A nanobody against a DUF2000 family protein

We begin with a nanobody of 116 residues, modelled against a DUF2000 family protein from Alphaproteobacteria. It sits across two helical stretches of the target, with CDR2 lying along one and CDR3 reaching toward the other. All the structures and effects we discuss come from computational prediction, and real binding may differ.

The target sequence is: MFETKIAIIVRDDLATWQKLNVTAFLMSGVTGANPDLIGKPYEDCDGNTYLPMSVQPVIVLSGAANVLPNIRNRARGRGVDTVAYIEEMFATGHDDANRAVFAEHGPDEANTVGIALRADKKIVDKITKGAKMHG

The starting binder is: EVKLVESGGGLVQPGGSLRLSCAASGSISRFIEIGWYRQTPGKQRDLVADIYSNGIINYGDSVKGRFTISRDNTKNTVYLQMNSLKPEDTAVYYCYGETRELKEYWGQGTQVTVSS

Folding the sequences together gives this model.
């Protein structure tokens, strides 16, 4: 039986804080599109409850500047929805500005610094070829 | 049940052009992805160019701007126009197709040699 896989790919030349921020934003998109990913609340040994998280692993990868556009194009070719983060979004301060800069570019022009997807494991592996486990 | 047959390979000088053809024995509309990979001795096969069933085209970084992939669904043929050829383009070029059922088909390959 095939299983799904969540992959988040970040540009390897980003600063550490950027990689962390991009990863967090991208995961919010994956979860928003796939609410079944969120499990039951956590409970500690004293019975205190904590908010739930993803029920499946999140694989974080890194890639060079040319790898992310290839991933985006493969996902588009296979009809797999993605969450995307472009470099200009670091310079914006709010949602409307993010949408404005995002809308200025087509897929071949955008400077994609992060991309995330959830799909069948074999499909994700084909799409993410060329990315490496984040060290 | 489906065969992919490449043609058009050969020897060419740097800066020259070649056009590869890949004829399918069946309908190429069955493929979610169809295109070209290449391999040099001792290395893995690398994507050169492909076309997805929704019309999206991918190019490998080293060939973008120089190579053009196209298809003719009525002839069940995929073409690779290779311009501005360089010695590093020397390789065996394979036609590749993947069906919506994830079944893969490879051609036997055609040699392209770029040398003076």
């Amino acid at each position: 039986m095939f299983e799904t896989k969540i992959a988040i790919i970040v540009r390897d030349d980003l600063a550490t804080w950027q990689k962390l921020n991009v990863t967090a934003f991208l995961m919010s998109g994956v979860t928003g599109a796939n609410p079944d990913l969120i499990g039951k609340p956590y409970e500690d040994c004293d019975g205190n409850t904590y908010l739930p998280m993803s029920v499946q692993p999140v694989i974080v990868l890194s890639g060079a500047a040319n790898v992310l556009p290839n991933i985006r194009n493969r996902a588009r070719g296979r009809g797999v929805d993605t969450v995307a983060y472009i470099e200009e979004m670091f310079a914006t301060g709010h949602d409307d500005a993010n949408r404005a800069v995002f809308a200025e570019h087509g897929p071949d022009e955008a400077n994609t610094v992060g991309i995330a997807l959830r799909a069948d494991k074999k499909i994700v592996d084909k799409i993410t070829k060329g990315a490496k486990m984040h060290g | 049940e489906v065969k992919l047959v490449e043609s058009g390979g050969g020897l060419v000088q740097p800066g020259g052009s070649l056009r590869l053809s890949c004829a399918a024995s069946g309908s190429i509309s069955r493929f979610i992805e169809i295109g070209w990979y290449r391999q040099t001795p001792g290395k893995q096969r690398d994507l050169v160019a492909d076309i997805y069933s929704n019309g999206i085209i991918n190019y490998g970084d080293s060939v973008k701007g120089r190579f053009t992939i196209s298809r003719d669904n009525t002839k069940n043929t995929v073409y690779l126009q290779m311009n501005s050829l360089k010695p590093e383009d020397t390789a065996v070029y394979y036609c590749y197709g993947e069906t919506r059922e994830l079944k893969e088909y490879w051609g036997q390959g055609t040699q392209v040699t770029v040398s003076s």

Residues are numbered sequentially along each chain, without an antibody numbering scheme. In the binder's CDR2, Tyr52, Asn54, Ile56 and Asn58 cover the target from Asn73 to Arg78, while framework residue Asp61 hydrogen bonds to target Asn66. Three binder glutamates form salt bridges: Glu33 in CDR1 with target Arg78, and in CDR3, Glu98 with Arg78 and Lys126, and Glu104 with Lys126. Binder Leu102 rests against target Ile123. Each variant is made from, and compared with, the best design so far, which we call the incumbent.

The first variant is Y52F/I56V, both in CDR2. Binder Tyr52 lies against target Gly77 and Arg78, and binder Ile56 against Arg76 and Gly77. If the pair is applied, binding is predicted to go up, and this variant becomes the incumbent. Phe52 keeps the old contacts and adds target Arg74, while Valine at 56 adds Asn73. Dropping a hydroxyl and a methyl group may let the loop settle more closely on the helix, but the substitutions arrive together, so we cannot credit either one.

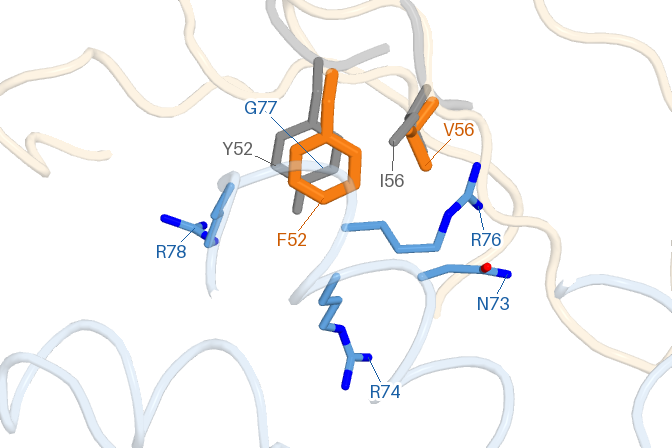
Y52F/I56V beside target Asn73, Arg74, Arg76, Gly77 and Arg78, with old side chains in gray, new ones in orange and target residues in blue. Only one of the repeated predictions is pictured each time, with dashes for its possible hydrogen bonds; the discussion ignores those that don't recur across predictions.

Further along CDR2 we have N58I. Binder Asn58 touches target Asn70 and Asn73, and hydrogen bonds to the latter. With N58I, the predicted hold on the target tightens, and the substitution is carried forward. Ile58 gives up the hydrogen bond and the Asn70 contact, and nestles against Asn73 and Arg74. An exposed hydrogen bond often earns little, since water offers the same partnership, so covering the carbon portions of these side chains is plausibly the better bargain.

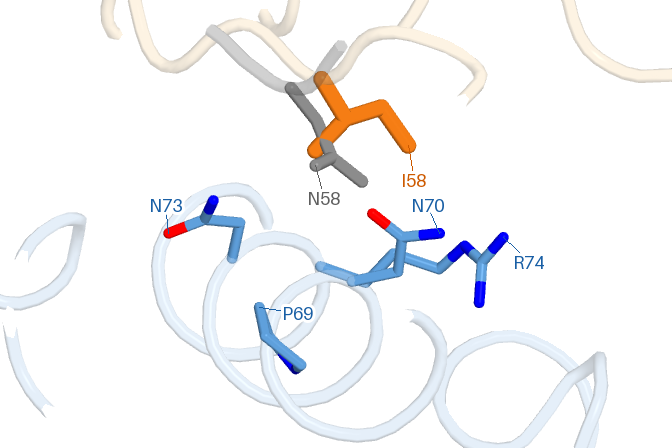
N58I with target Pro69, Asn70, Asn73 and Arg74.

Now consider F52Y, which puts the hydroxyl back on a ring that covers target Arg74, Gly77 and Arg78. This CDR2 substitution leaves predicted binding about as it is, and the incumbent stays. Tyr52 touches the same three residues. The hydroxyl appears to matter little here, which cautions us against attributing the earlier gain to its removal.

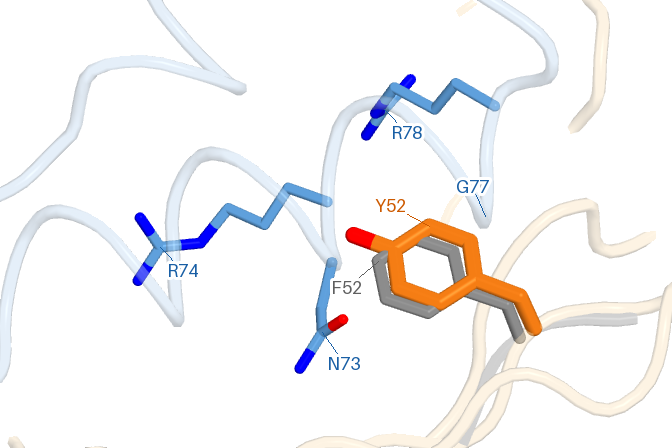
F52Y with target Asn73, Arg74, Gly77 and Arg78.

At the same position, F52L exchanges the ring over target Arg74, Gly77 and Arg78 for a branched aliphatic side chain. Applied to this binder, it yields a far looser binder in the prediction, and we keep Phe52. The variant has no reliably placed complex, so there are no new contacts to inspect. A likely explanation is shape. Glycine leaves an open spot on a helix, and a flat ring can cover it while lying against the neighboring arginines, which leucine would do less well.

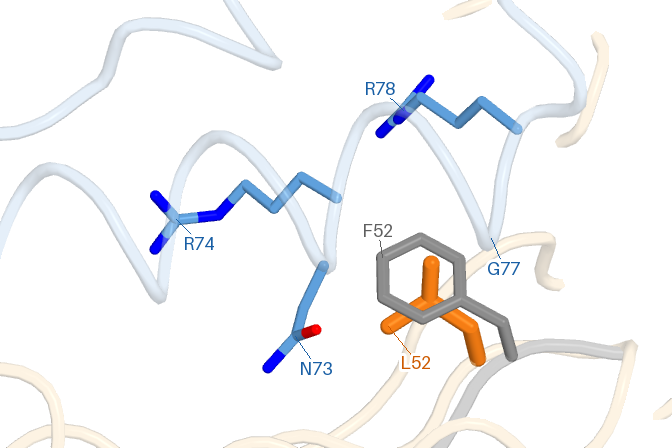
F52L with target Asn73, Arg74, Gly77 and Arg78.

The variant F52Y/R100K combines changes in CDR2 and CDR3. Binder Phe52 has its three contacts on the helix, while binder Arg100 has no consistent partner on the target. If both substitutions are applied, binding is expected to stay roughly flat, so neither is adopted. Tyr52 again reproduces the ring's contacts, and Lys100 is as unengaged as the arginine. Exchanging one positive residue for another without a target contact seems to make little difference.

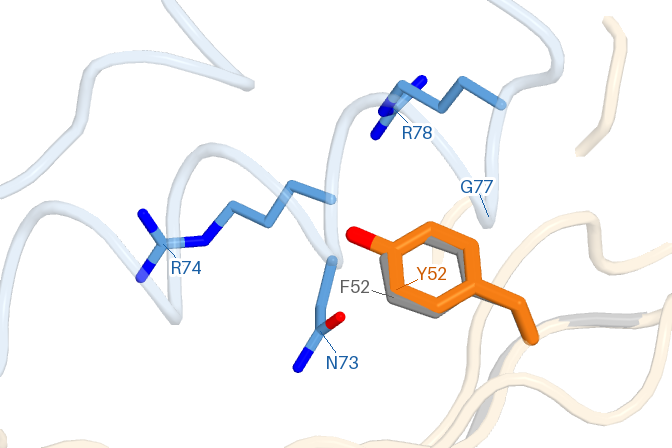
The F52Y substitution of this variant, with target Asn73, Arg74, Gly77 and Arg78.

In F52Y/E104D, the same ring change accompanies a shortening of binder Glu104, the CDR3 acid paired with target Lys126. With these two, the modelled hold is essentially unchanged, and the incumbent remains. Asp104 still forms the salt bridge, and Tyr52 sits as before. The long, flexible lysine can presumably meet either acid.

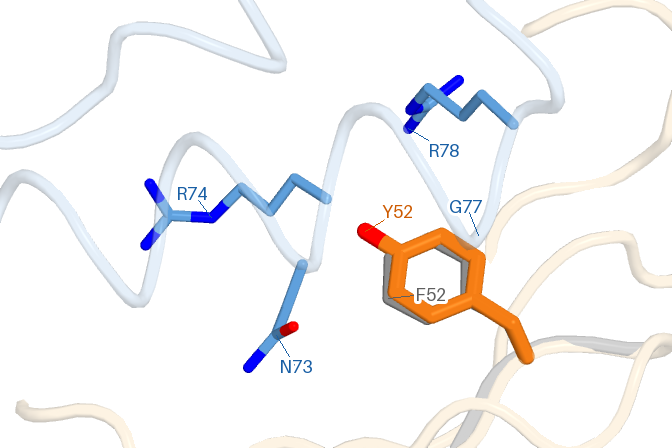
The F52Y substitution of this variant, with target Asn73, Arg74, Gly77 and Arg78.

Staying in CDR3, we come to L102R. In the incumbent, binder Leu102 leans on target Lys122 and Ile123. This change from hydrophobic to charged weakens predicted binding, and we set it aside. Arg102 gains a salt bridge with target Asp120 and still touches Lys122, but loses Ile123. The new ion pair apparently does not repay the loss of leucine's nonpolar fit, perhaps because it brings positive charge close to the target's lysines.

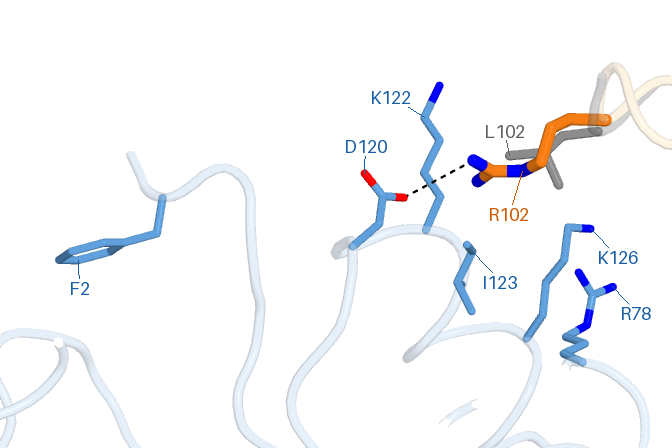
L102R with target Phe2, Arg78, Asp120, Lys122, Ile123 and Lys126.

Back in CDR2, N54Q lengthens an amide by one carbon. Binder Asn54 currently hydrogen bonds to the backbone of target Arg76 and Gly77, and also rests on Gly77. The substitution yields what is predicted to be a looser binder, so Asn54 stays. Gln54 retains only the hydrogen bond to Gly77. Backbone atoms have little freedom to adjust, so the length of the side chain that meets them probably matters a good deal.

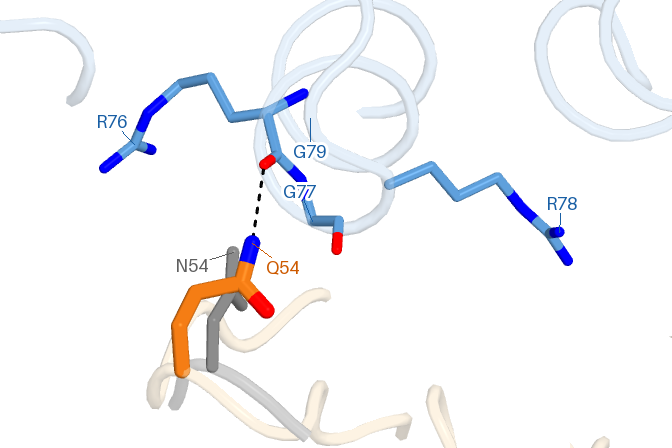
N54Q with target Arg76, Gly77, Arg78 and Gly79.

Over in CDR1, I32E places an acid where binder Ile32 just brushes target Gly77 and Arg78. If it is applied, binding is predicted to go down, and the incumbent stands. Glu32 only grazes Gly77 and forms no salt bridge with Arg78. Such faint contacts do not explain the result well, though isoleucine may be helping to support the binder's own loops.

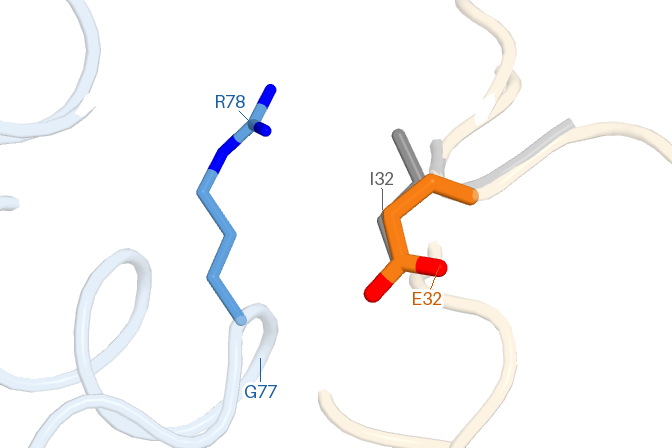
I32E with target Gly77 and Arg78.

With N54R, a long, positive side chain replaces the CDR2 asparagine that bonds to the backbone of target Arg76 and Gly77. The computed hold loosens, and the substitution is dropped. Arg54 keeps the hydrogen bond to Arg76 and spreads over Gly77, Arg78 and Gly79, but loses the bond to Gly77. It touches more of the target to no advantage. As with glutamine, the longer side chain seems a poorer match for the backbone, and here the charge may also be unwelcome.

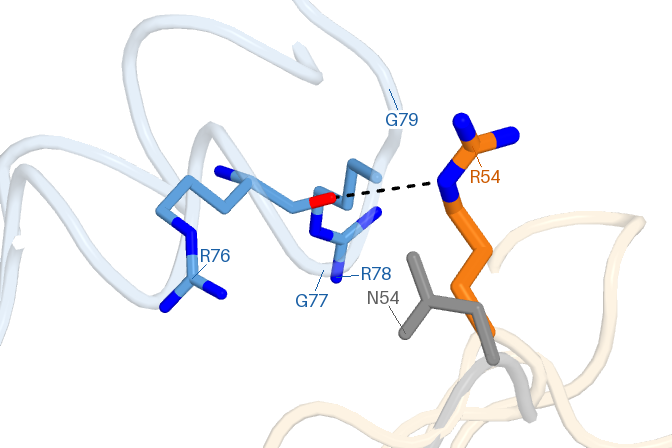
N54R with target Arg76, Gly77, Arg78 and Gly79.

The substitution E33R reverses the charge of binder Glu33, which forms a salt bridge with target Arg78. This CDR1 change greatly weakens predicted binding, and we retain the glutamate. No dependable binding arrangement emerges for the variant. The natural inference is that we have replaced an attraction with a repulsion, at a target residue on which several binder side chains converge.

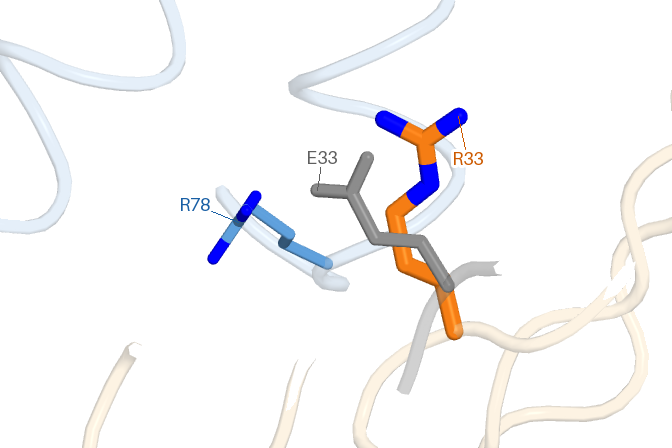
E33R with target Arg78.

Next is F52I/E98D. Binder Phe52 covers target Arg74, Gly77 and Arg78, while binder Glu98, in CDR3, bridges to Arg78 and Lys126. Together the substitutions yield a much looser binder by prediction, and the pair is not kept. Asp98 preserves both salt bridges, but Ile52 no longer reaches Arg78. Nearby, binder Val56 loses Arg76 and Gly77, and binder Ile58 picks up Asn70, as though CDR2 has shifted. Given the leucine result, we may suspect the missing ring, although this variant alone cannot separate the two changes.

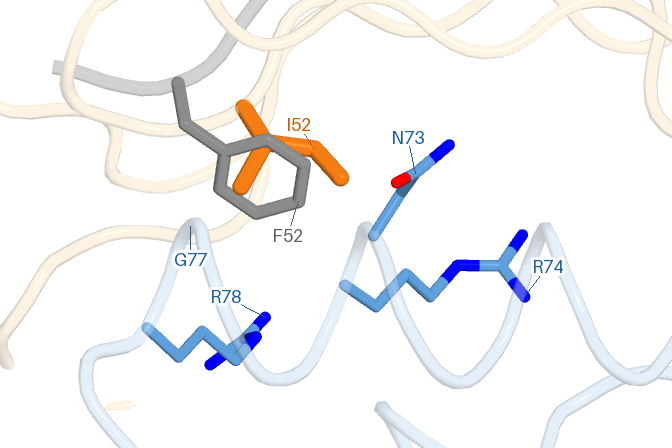
The F52I substitution of this variant, with target Asn73, Arg74, Gly77 and Arg78.

We return to CDR3 with L102K, replacing the leucine that lies on target Lys122 and Ile123. If L102K is applied, binding is expected to go down, so Leu102 remains. Lys102 forms a salt bridge with target Asp120 and keeps Ile123, but lets go of Lys122. Both positive residues therefore find the same acid, and each sacrifices one of leucine's contacts. That suggests compact hydrophobic packing is worth more here than the ion pair.

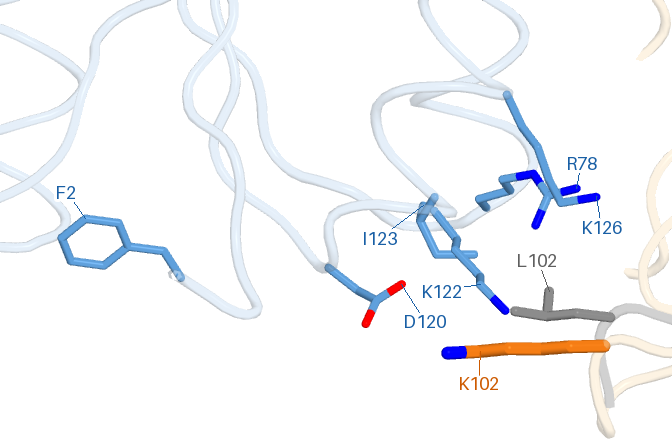
L102K with target Phe2, Arg78, Asp120, Lys122, Ile123 and Lys126.

The variant I32Y/N54D alters both CDR1 and CDR2. Binder Ile32 lightly touches target Gly77 and Arg78, and binder Asn54 bonds to the backbone of Arg76 and Gly77. With this pair, the predicted hold loosens sharply, and the incumbent is retained. The complex is too uncertain for us to read its contacts. Aspartate lacks the amide that donates hydrogen bonds to backbone carbonyls, and tyrosine adds bulk, so either or both could be responsible.

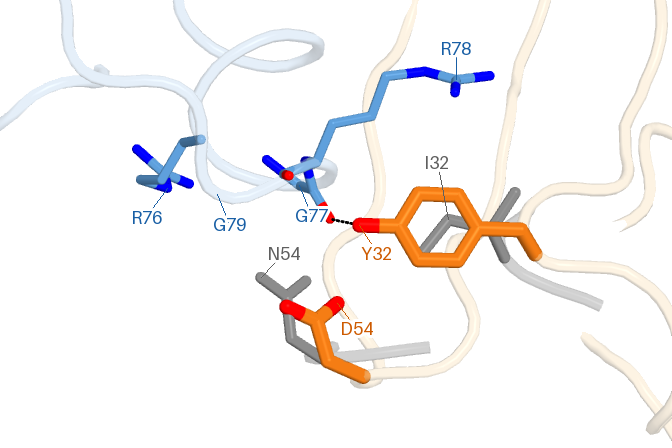
I32Y/N54D with target Arg76, Gly77, Arg78 and Gly79.

Now we take E98D by itself. Binder Glu98 forms salt bridges with target Arg78 and Lys126, and also lies against the lysine. This CDR3 shortening strengthens predicted binding, and the variant becomes the incumbent. Asp98 has the same partners, so the contacts alone do not account for the gain. Possibly a shorter acid gives up less freedom when it is fixed between two charges. The result also points to isoleucine at 52 as the likely problem in F52I/E98D.

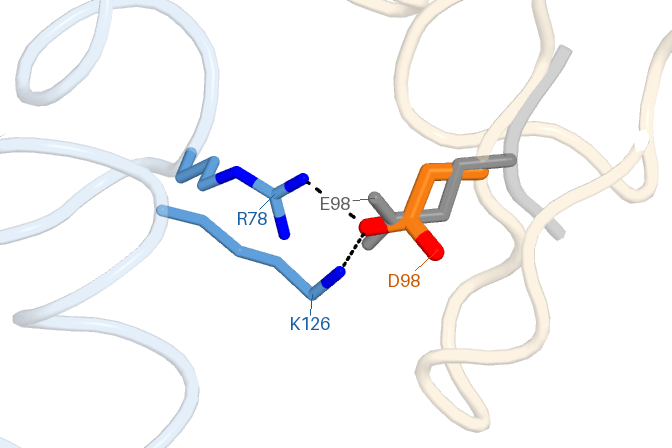
E98D with target Arg78 and Lys126.

From this incumbent comes I32D/I57M. Binder Ile32 now rests on target Arg78, while binder Ile57, in CDR2, only skims Asn73. Applying the pair yields a binder predicted to be looser, and both isoleucines stay. Asp32 has just a glancing contact with Arg78, and Met57 remains marginal at Asn73. Elsewhere, binder Asn54 gains a hydrogen bond to the Gly77 backbone, which this incumbent lacks, and binder Asp61 loses its bond to Asn66. We cannot apportion the effect, but once again an acid at 32 finds no salt bridge.

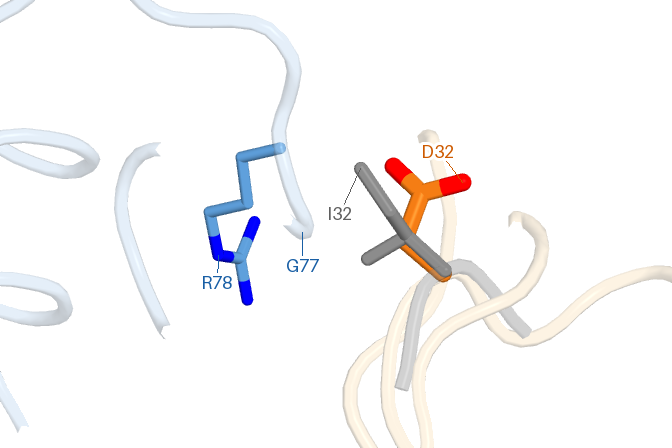
The I32D substitution of this variant, with target Gly77 and Arg78.

Taken alone, I32Y puts an aromatic ring in place of the CDR1 isoleucine that rests on target Arg78. If it is applied, modelled binding goes down, and we keep Ile32. Tyr32 still contacts Arg78, and new hydrogen bonds link binder Asn54 to the Gly77 backbone and binder Tyr96 to target Lys129. However, binder Val56 loses Asn73 and binder Ile58 loses Arg74. The larger residue may nudge the nanobody enough to disturb the packing of CDR2.

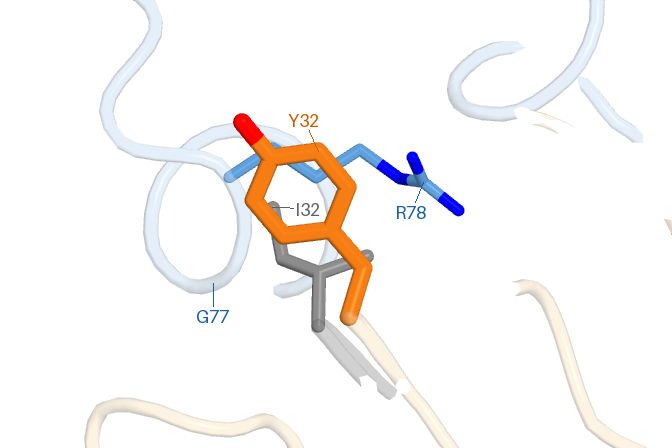
I32Y with target Gly77 and Arg78.

In CDR2, V56I restores the original residue where binder Val56 touches target Asn73, Arg76 and Gly77. With V56I, the predicted hold is about the same, and the incumbent stays. Ile56 has the same three partners, and the hydrogen bond from binder Tyr96 to target Lys129 appears without evident benefit. Either branched side chain seems to fit. Neither half of Y52F/I56V has mattered much when reversed singly in a later design, so that early gain remains unexplained.

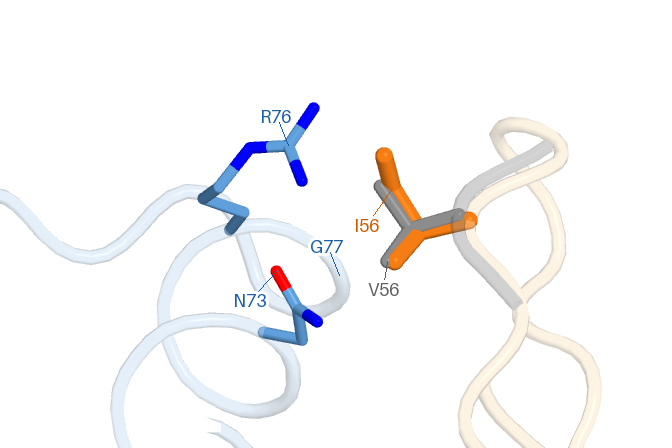
V56I with target Asn73, Arg76 and Gly77.

The best design overall carries Y52F/I56V/N58I/E98D. It is predicted to bind far better than the starting nanobody, and its interface is modelled with confidence.

Its sequence is: EVKLVESGGGLVQPGGSLRLSCAASGSISRFIEIGWYRQTPGKQRDLVADIFSNGVIIYGDSVKGRFTISRDNTKNTVYLQMNSLKPEDTAVYYCYGDTRELKEYWGQGTQVTVSS

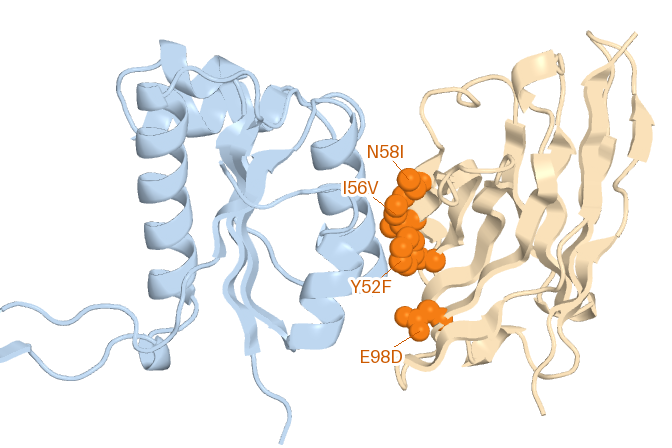
The whole final complex, with the target in pale blue, the binder in pale orange and the side chains that differ from the start as orange spheres.

So what does this target want from a binder? Along its helix from Asn73 to Arg78, the predictions favor close packing by CDR2: an aromatic ring at 52, either phenylalanine or tyrosine, valine or isoleucine at 56, and isoleucine at 58. They favor asparagine at 54 to meet the target backbone. Around target Arg78 and Lys126 they favor binder acids, with glutamate at 33, aspartate at 98 and either at 104. Beside these, isoleucine at 32 and leucine at 102 fare best among the residues tried. Binder Asp61 keeps its hydrogen bond to target Asn66, though its worth is untested.

The predictions argue most strongly against losing the ring at 52 or reversing the charge at 33. They also discourage longer side chains at 54, acids or a bulky ring at 32, and positive residues at 102, even when those bring a new salt bridge.